Designing a minibinder against a Eubacteriales transcriptional repressor

We start with a 66-residue minibinder of three helices, which sits with its first and third helices against a transcriptional repressor from Eubacteriales. Every structure and binding effect here is inferred by computation, and none is observed in an experiment.

The starting design: QFYFNSFERFRAMAKEIIRHMPEKGSPEQQAEFLRRFEEIERRNREGRLSPSEFFEFFDELLDVMD

The target: MRHSQQRDAILRVLRASRAHPTAEHIYAEVRKVLPNVSLGTVYRNIRQLSESGELITLETEDKSVHYDGNTAPHRHFVCNRCHRILDLFFDVPLPPELVALGFAVESEKCIYYGLCSDCAQNHPPAVSQIATQSNE

The two are predicted to dock like this:
Amino acid sequence: MRHSQQRDAILRVLRASRAHPTAEHIYAEVRKVLPNVSLGTVYRNIRQLSESGELITLETEDKSVHYDGNTAPHRHFVCNRCHRILDLFFDVPLPPELVALGFAVESEKCIYYGLCSDCAQNHPPAVSQIATQSNE
Amino acid sequence: QFYFNSFERFRAMAKEIIRHMPEKGSPEQQAEFLRRFEEIERRNREGRLSPSEFFEFFDELLDVMD
């Protein structure tokens, strides 16, 4: 039996919004089109897509597993307040020290954690700035 | 090796499948798979895990979720 309909449905979810969905999110969306799909079938297809290089697995610090259909090299930012996972497409060069040491870098994986711009804008005035004025 | 690279890509996925296991199996089955997964992780750190052992385990996980 062919499974290309299941694979295509999963890829559509991965590519639809750059949302970095979990397997449960993928399962819920795929069931809208293929009501009889099982969670095991969803994981089997995710495994096959990972083996073929058509998705990336992203494990965040809280051990949640997210899937990214964008396989071009890029970085991620995780907001500790709103929990959004954001793609970062700007180019960050390798430190010259790695090249000077004679290392040949073949890959990297990078996730930044912090506050996204929306969450960071709502911070009160910096406490260190107030404390510095008090102690001087 | 390609197979060892595949293990790293699938480690987190396998752990997540085990967490979902009570929905399709039993708590006893989940506990057994968790113990086996911890042994597989230990054997991988010690360099004693074959790729076929890992993928056989992974196929068993997927069969439970069907």

The site centers on a target helix that displays Y43, R44 and R47. From the binder's first helix, M13, E16 and I17 gather around target Y43, while F10 lies against target R47, S50 and E51. From the third helix, F55 and F58 rest on target R47, and L62 fits against target Y43 and R44. The binder's acidic residues meet the target's arginines, D59 pairing with R47, and D63 and D66 with R44. Each mutant is built on the running best and compared with it.

We first make a double change to the binder, F58M/L62I, and the predicted outcome for binding is a large improvement. The old F58 lies against target R47, which methionine only grazes. Isoleucine keeps the leucine's contacts with target Y43 and R44 and adds G40, while binder M65 now reaches target Y43. Glycine leaves the target's backbone exposed, so a closer fit there is a plausible explanation, though neither substitution is tested alone. This mutant becomes the running best.

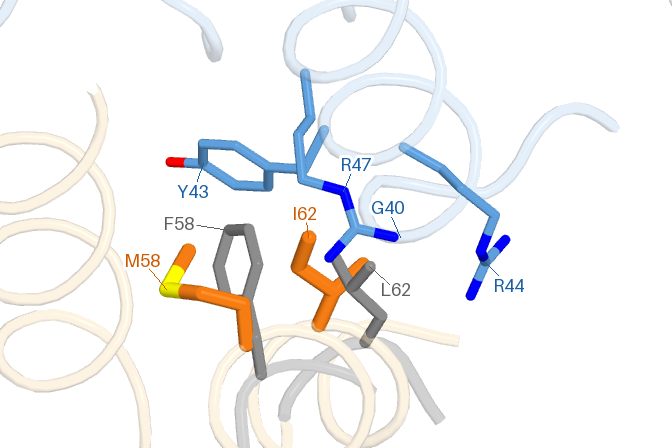
L62I and F58M beside target G40, Y43, R44 and R47, with old side chains in gray, new ones in orange and target residues in blue. Throughout, dashed lines are the polar contacts of just the one model drawn; the text counts only contacts that most of the models share.

When R19Q/F55H/I62A is applied, contact with the target should weaken sharply. The calculation finds no reliable placement for the binder. In the running best, R19 hydrogen-bonds to the backbone of target K63, F55 brushes target R47 and E51, and I62 fills the space by target G40, Y43 and R44. Alanine would leave much of that space empty, although the other substitutions may share the blame.

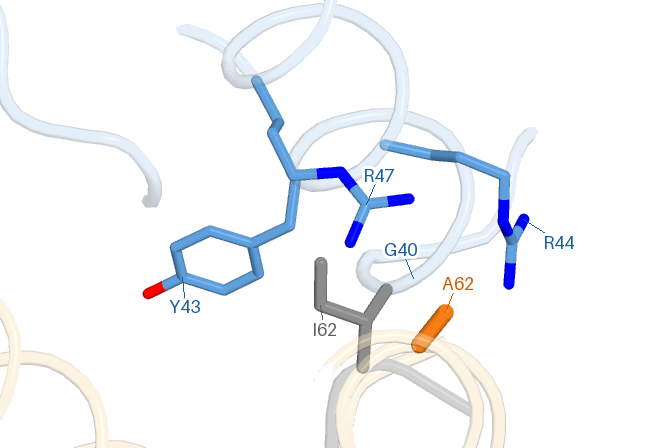
I62A, overlaid on the earlier design's pose, with target G40, Y43, R44 and R47.

What F2Y/F10E/E16W does to predicted binding is weaken it greatly. Again no dependable pose emerges. The original F2 touches target E106 and S107, and E16 touches target V65, where tryptophan may be too bulky. Glutamate at position 10 would also put a negative charge near target E51. We cannot separate these effects.

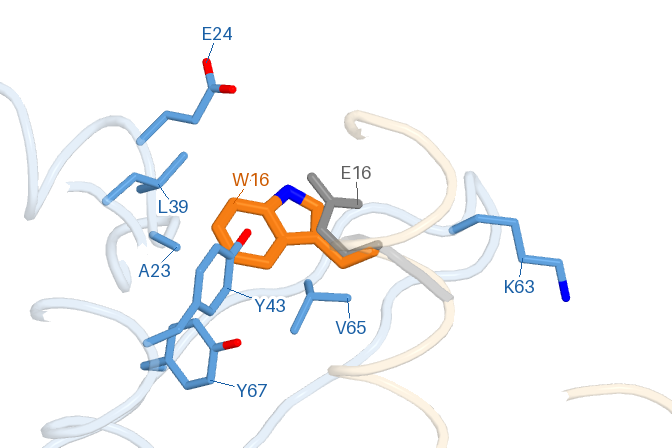
E16W, superimposed on the earlier pose, among target residues including Y43, K63, V65 and Y67.

Next comes a single substitution, E23K, and the predicted outcome is a decline in binding. Binder E23 sits near target E24, so reversing its charge might seem to relieve a repulsion. The lysine, however, forms no lasting contact with the target. These contacts do not explain the decline, and we keep the glutamate.

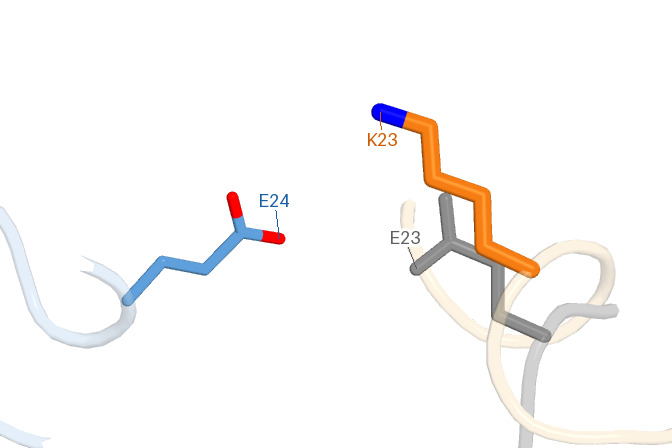
E23K beside target E24.

With R9Q, the hold on the target is expected to weaken. Arginine donates a hydrogen bond to the backbone of target S50, whereas the shorter, neutral glutamine rests against target T57. Elsewhere, binder F55 settles onto target E51 and binder M65 leaves target Y43. Arginine's reach and its backbone bond appear to be worth keeping.

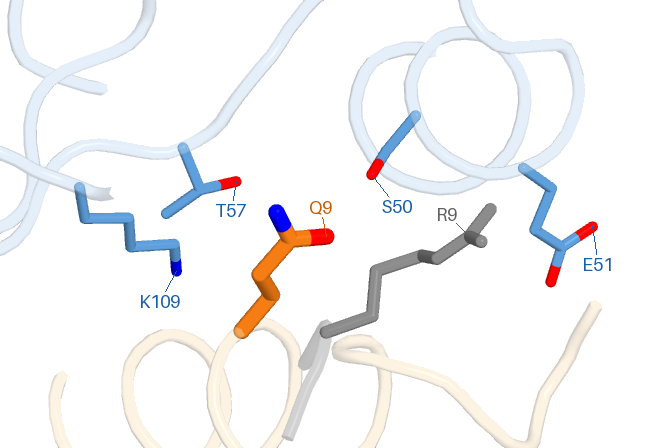
R9Q with target S50, E51, T57 and K109.

The modelled effect of H20Y/D66W is to weaken binding severely. This mutant has no convincing pose. Binder H20 makes only glancing contact with target E24, but D66 hydrogen-bonds to target S38 and forms a salt bridge with target R44. Replacing that small acid with a large, neutral ring is the likelier problem, though the pair does not prove it.

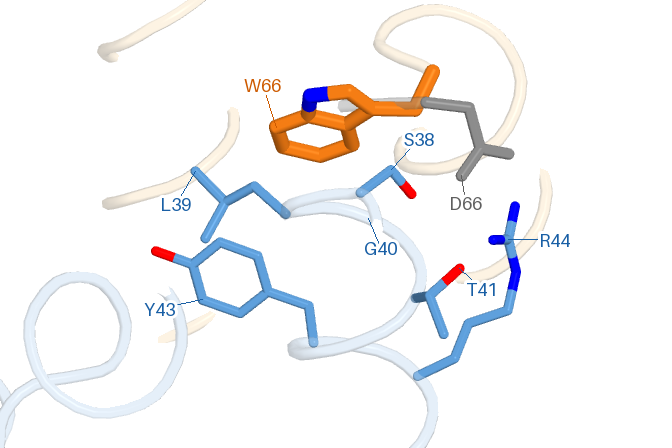
D66W near target S38, G40, T41 and R44.

We try F10M/E16R, and the prediction is a steep decline in binding. The binder cannot be placed with any certainty. The mutant gives up the flat ring lying on target R47, S50 and E51, and it swaps the acid beside target V65 for a longer, positive side chain. Either could upset the seating of the first helix.

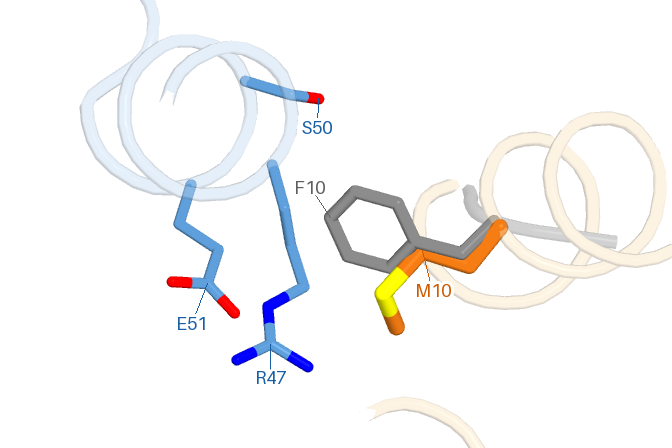
F10M, laid over the earlier pose, with target R47, S50 and E51.

When F10W is applied alone, predicted binding weakens. Tryptophan still lies against target R47 and E51, but it loses the phenylalanine's contact with target S50. A larger ring offers more surface only if it fits, and this patch seems better matched to phenylalanine.

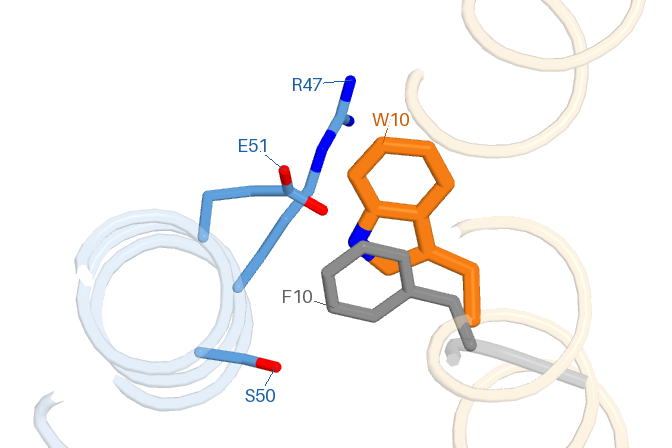
F10W against target R47, S50 and E51.

What F4M/D66A does, by the calculation, is weaken binding considerably. Position 4 trades a faint contact with target S107 for packing against target K109. Alanine at 66 merely skims target S38 and G40, losing both the hydrogen bond to S38 and the salt bridge to R44. Both mutants that remove D66 have fared badly, which suggests that it matters, although each carries another substitution.

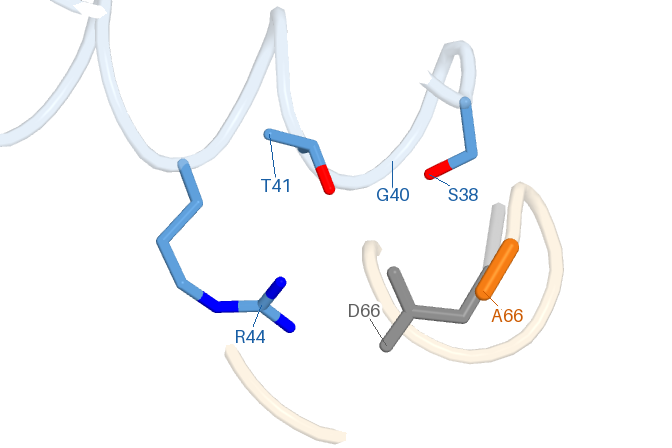
D66A with target S38, G40, T41 and R44.

For F2I/M65L, the predicted outcome is essentially no change in binding. Isoleucine lets go of target E106 and S107, which F2 touches. Leucine keeps the methionine's packing against target L39 and Y43, though the backbone hydrogen bond to target G40 drops out. Both positions seem to have some tolerance, and the running best stands.

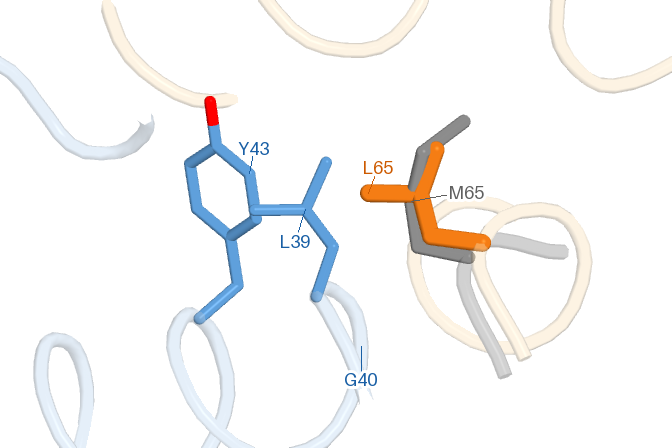
M65L beside target L39, G40 and Y43.

Under R9M/E23K, binding is expected to weaken. Methionine touches target S50, but its side chain cannot supply arginine's hydrogen bond to that backbone. Lysine at 23 again finds no steady partner. Since E23K is unfavorable by itself, we cannot say how much the methionine costs.

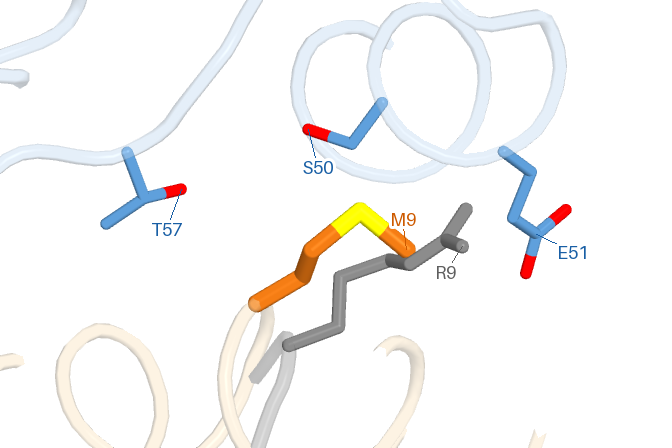
R9M near target S50, E51 and T57.

What F55N does to predicted binding is strengthen it. The phenylalanine has only a marginal hold on target R47 and E51. Asparagine hydrogen-bonds to target R47, and binder M58 now packs against that same arginine. A small polar group that accepts a hydrogen bond appears more useful here than a loosely placed ring. F55N joins F58M/L62I in the running best.

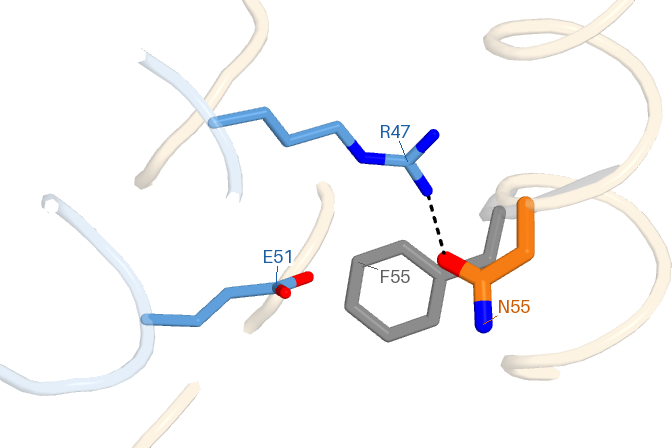
F55N with target R47 and E51.

We then introduce R9L/F10E/I17M, and the computed outcome is a large decline in binding. Leucine at 9 rests on target T57 and loses the bond to the backbone of target S50. Glutamate at 10 gains a salt bridge with target R47, but it also sits near the like charge of target E51. Methionine at 17 stays on target Y43, as isoleucine does, and binder R19 loses its bond to target K63. The new salt bridge apparently cannot make up for the rest.

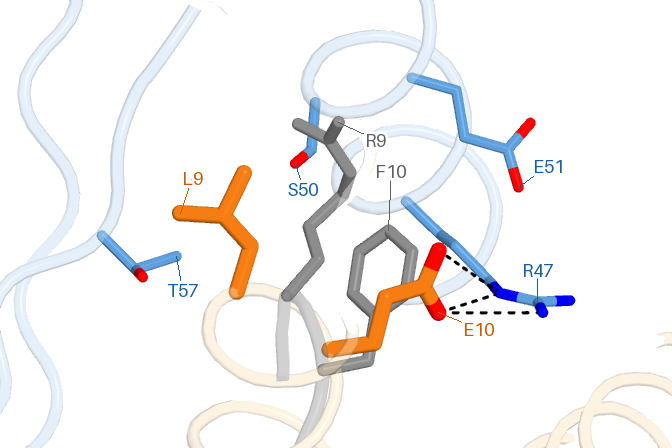
F10E and R9L with target R47, S50, E51 and T57.

When I17M/D63N/M65F is applied, predicted binding should stay about the same. Methionine maintains the contact with target Y43. Phenylalanine preserves both the packing on target L39 and Y43 and the backbone bond to target G40. At 63, the salt bridge with target R44 becomes a neutral hydrogen bond, and binder M13 slips off target I46. Gains and losses may be cancelling, and we carry none of these substitutions forward.

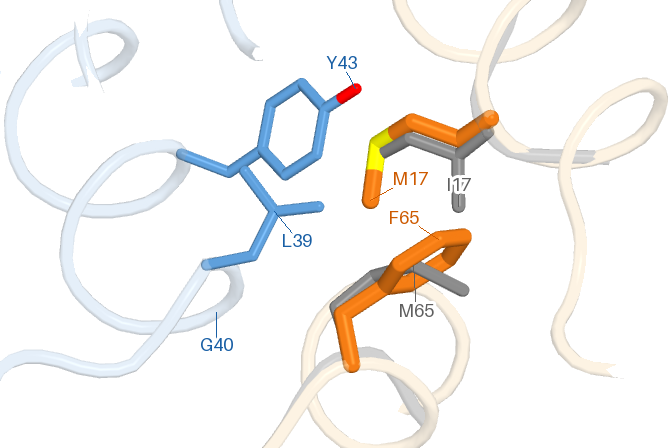
M65F and I17M beside target L39, G40 and Y43.

The effect of M13L/E16V/D63Y is to weaken modelled binding drastically. No trustworthy pose is found. In the running best, M13 lies on target Y43 and I46, E16 on target V65, and D63 pairs with target R44. Branched side chains may fit the first helix's contacts poorly, and tyrosine removes a complementary charge, but the individual costs are unknown.

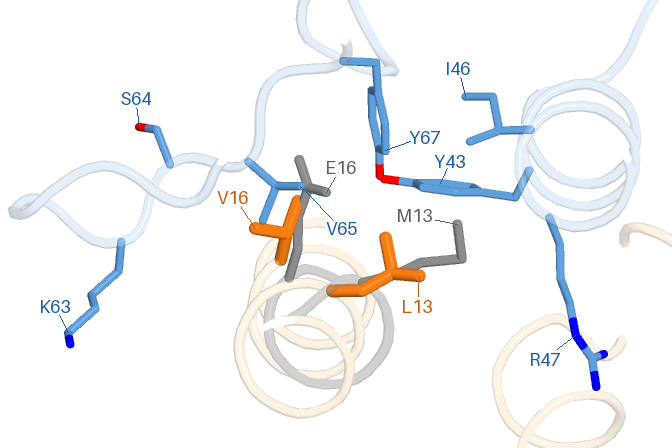
M13L and E16V, overlaid on the earlier pose, with target residues including Y43, I46 and V65.

Now we make I17M/I40L/M65F, and the predicted outcome for binding is an improvement. M17 and F65 keep their predecessors' contacts around target Y43, and this time D63 is retained. Position 40, in the binder's second helix, has no sustained target contact before or after, so any effect is presumably indirect. Binder Q1 gains packing on target I56 and a hydrogen bond to the backbone of target T57. Binder R9 reaches target E51, while M13 leaves target I46. The earlier mutant with I17M/M65F differs at both 40 and 63, so no single substitution earns the credit. All three enter the running best.

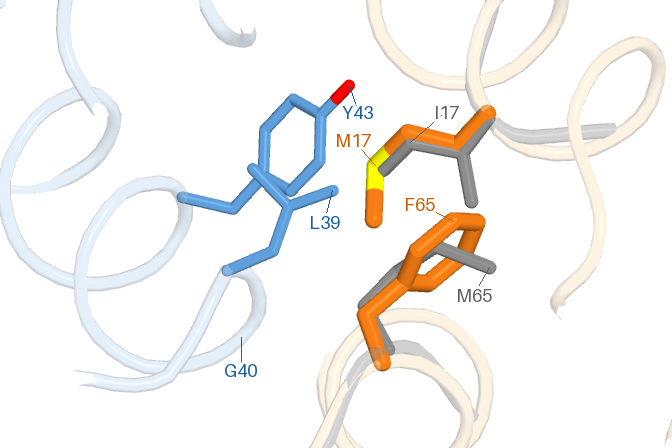
M65F and I17M against target L39, G40 and Y43.

With F10W/R19E/D59P, contact with the target is predicted to weaken profoundly. The binder has no credible pose. F10W is already unfavorable alone on an earlier design. Glutamate cannot donate R19's hydrogen bond to the backbone of target K63, and proline removes D59's salt bridge with target R47 and probably distorts the third helix.

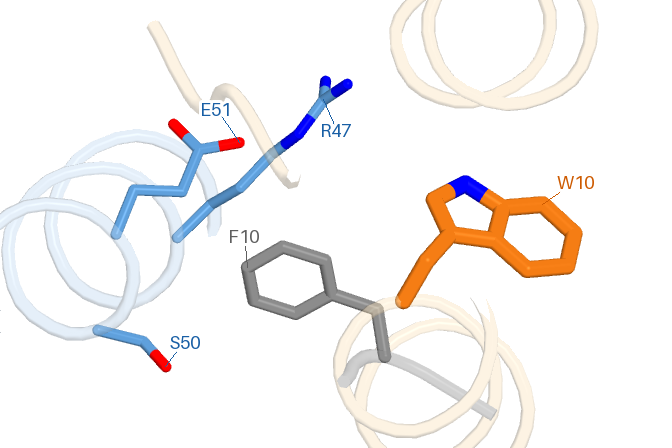
F10W, superimposed on the earlier pose, with target R47, S50 and E51.

What H20L does to predicted binding is leave it roughly as it is. Histidine has no persistent target contact at this stage, while leucine touches target E24. Binder M13 picks up target I46 and Y67, and E16 hydrogen-bonds to target Y43, but F65 moves off that tyrosine. The rearrangement brings no clear benefit, so we keep the histidine.

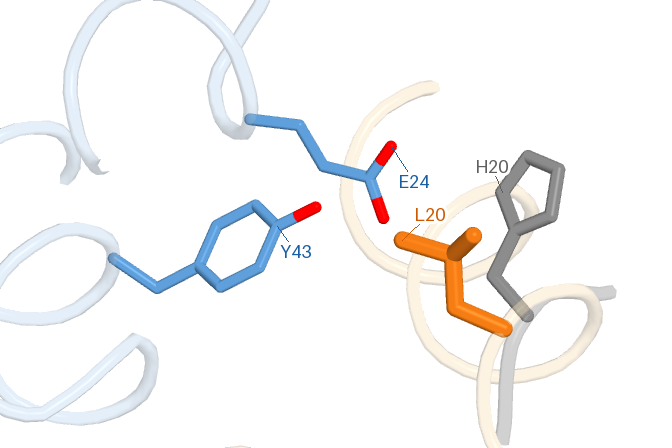
H20L with target E24 and Y43.

The best design overall therefore carries I17M/I40L/F55N/F58M/L62I/M65F. It is predicted to bind far better than the starting design, and its interface is modelled with confidence.

The final sequence: QFYFNSFERFRAMAKEMIRHMPEKGSPEQQAEFLRRFEELERRNREGRLSPSEFNEFMDELIDVFD

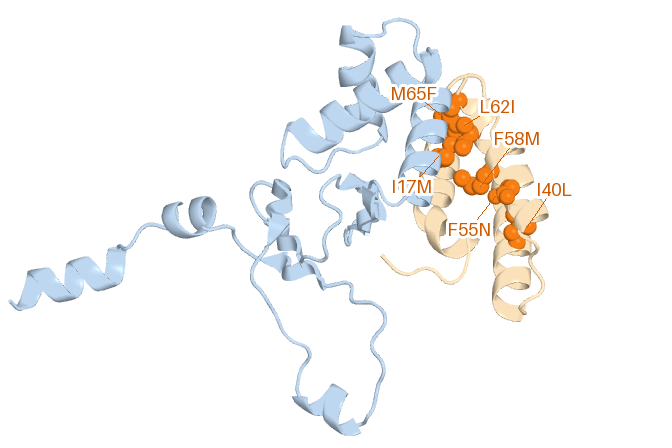
The whole final complex, with the target in pale blue, the binder in pale orange and side chains that differ from the start as orange spheres.

So what does this target want from a binder? The predictions favor a hydrophobic center around target L39, G40 and Y43, supplied by binder M13, M17, I62 and F65. Positions 17 and 65 seem to accept more than one nonpolar side chain, while the largest gain comes with isoleucine at 62 and methionine at 58 together.

Around that center, they favor polar partners for the target's arginines. Binder N55 and D59 meet target R47, and D63 and D66 meet target R44, with D66 also bonding to target S38. On the first helix, they favor phenylalanine at 10 and arginine at 9, which reaches the backbone of target S50. Binder E16 and R19 bond to the backbone of target V65 and K63 and look worth keeping, though neither is tested alone.

The predictions argue against enlarging F10 to tryptophan, shortening R9 to glutamine or reversing the charge of E23. Less directly, because the evidence comes from combined substitutions, they also argue against an acid at 10, an alanine at 62, a proline in the third helix and the loss of the aspartate at 66.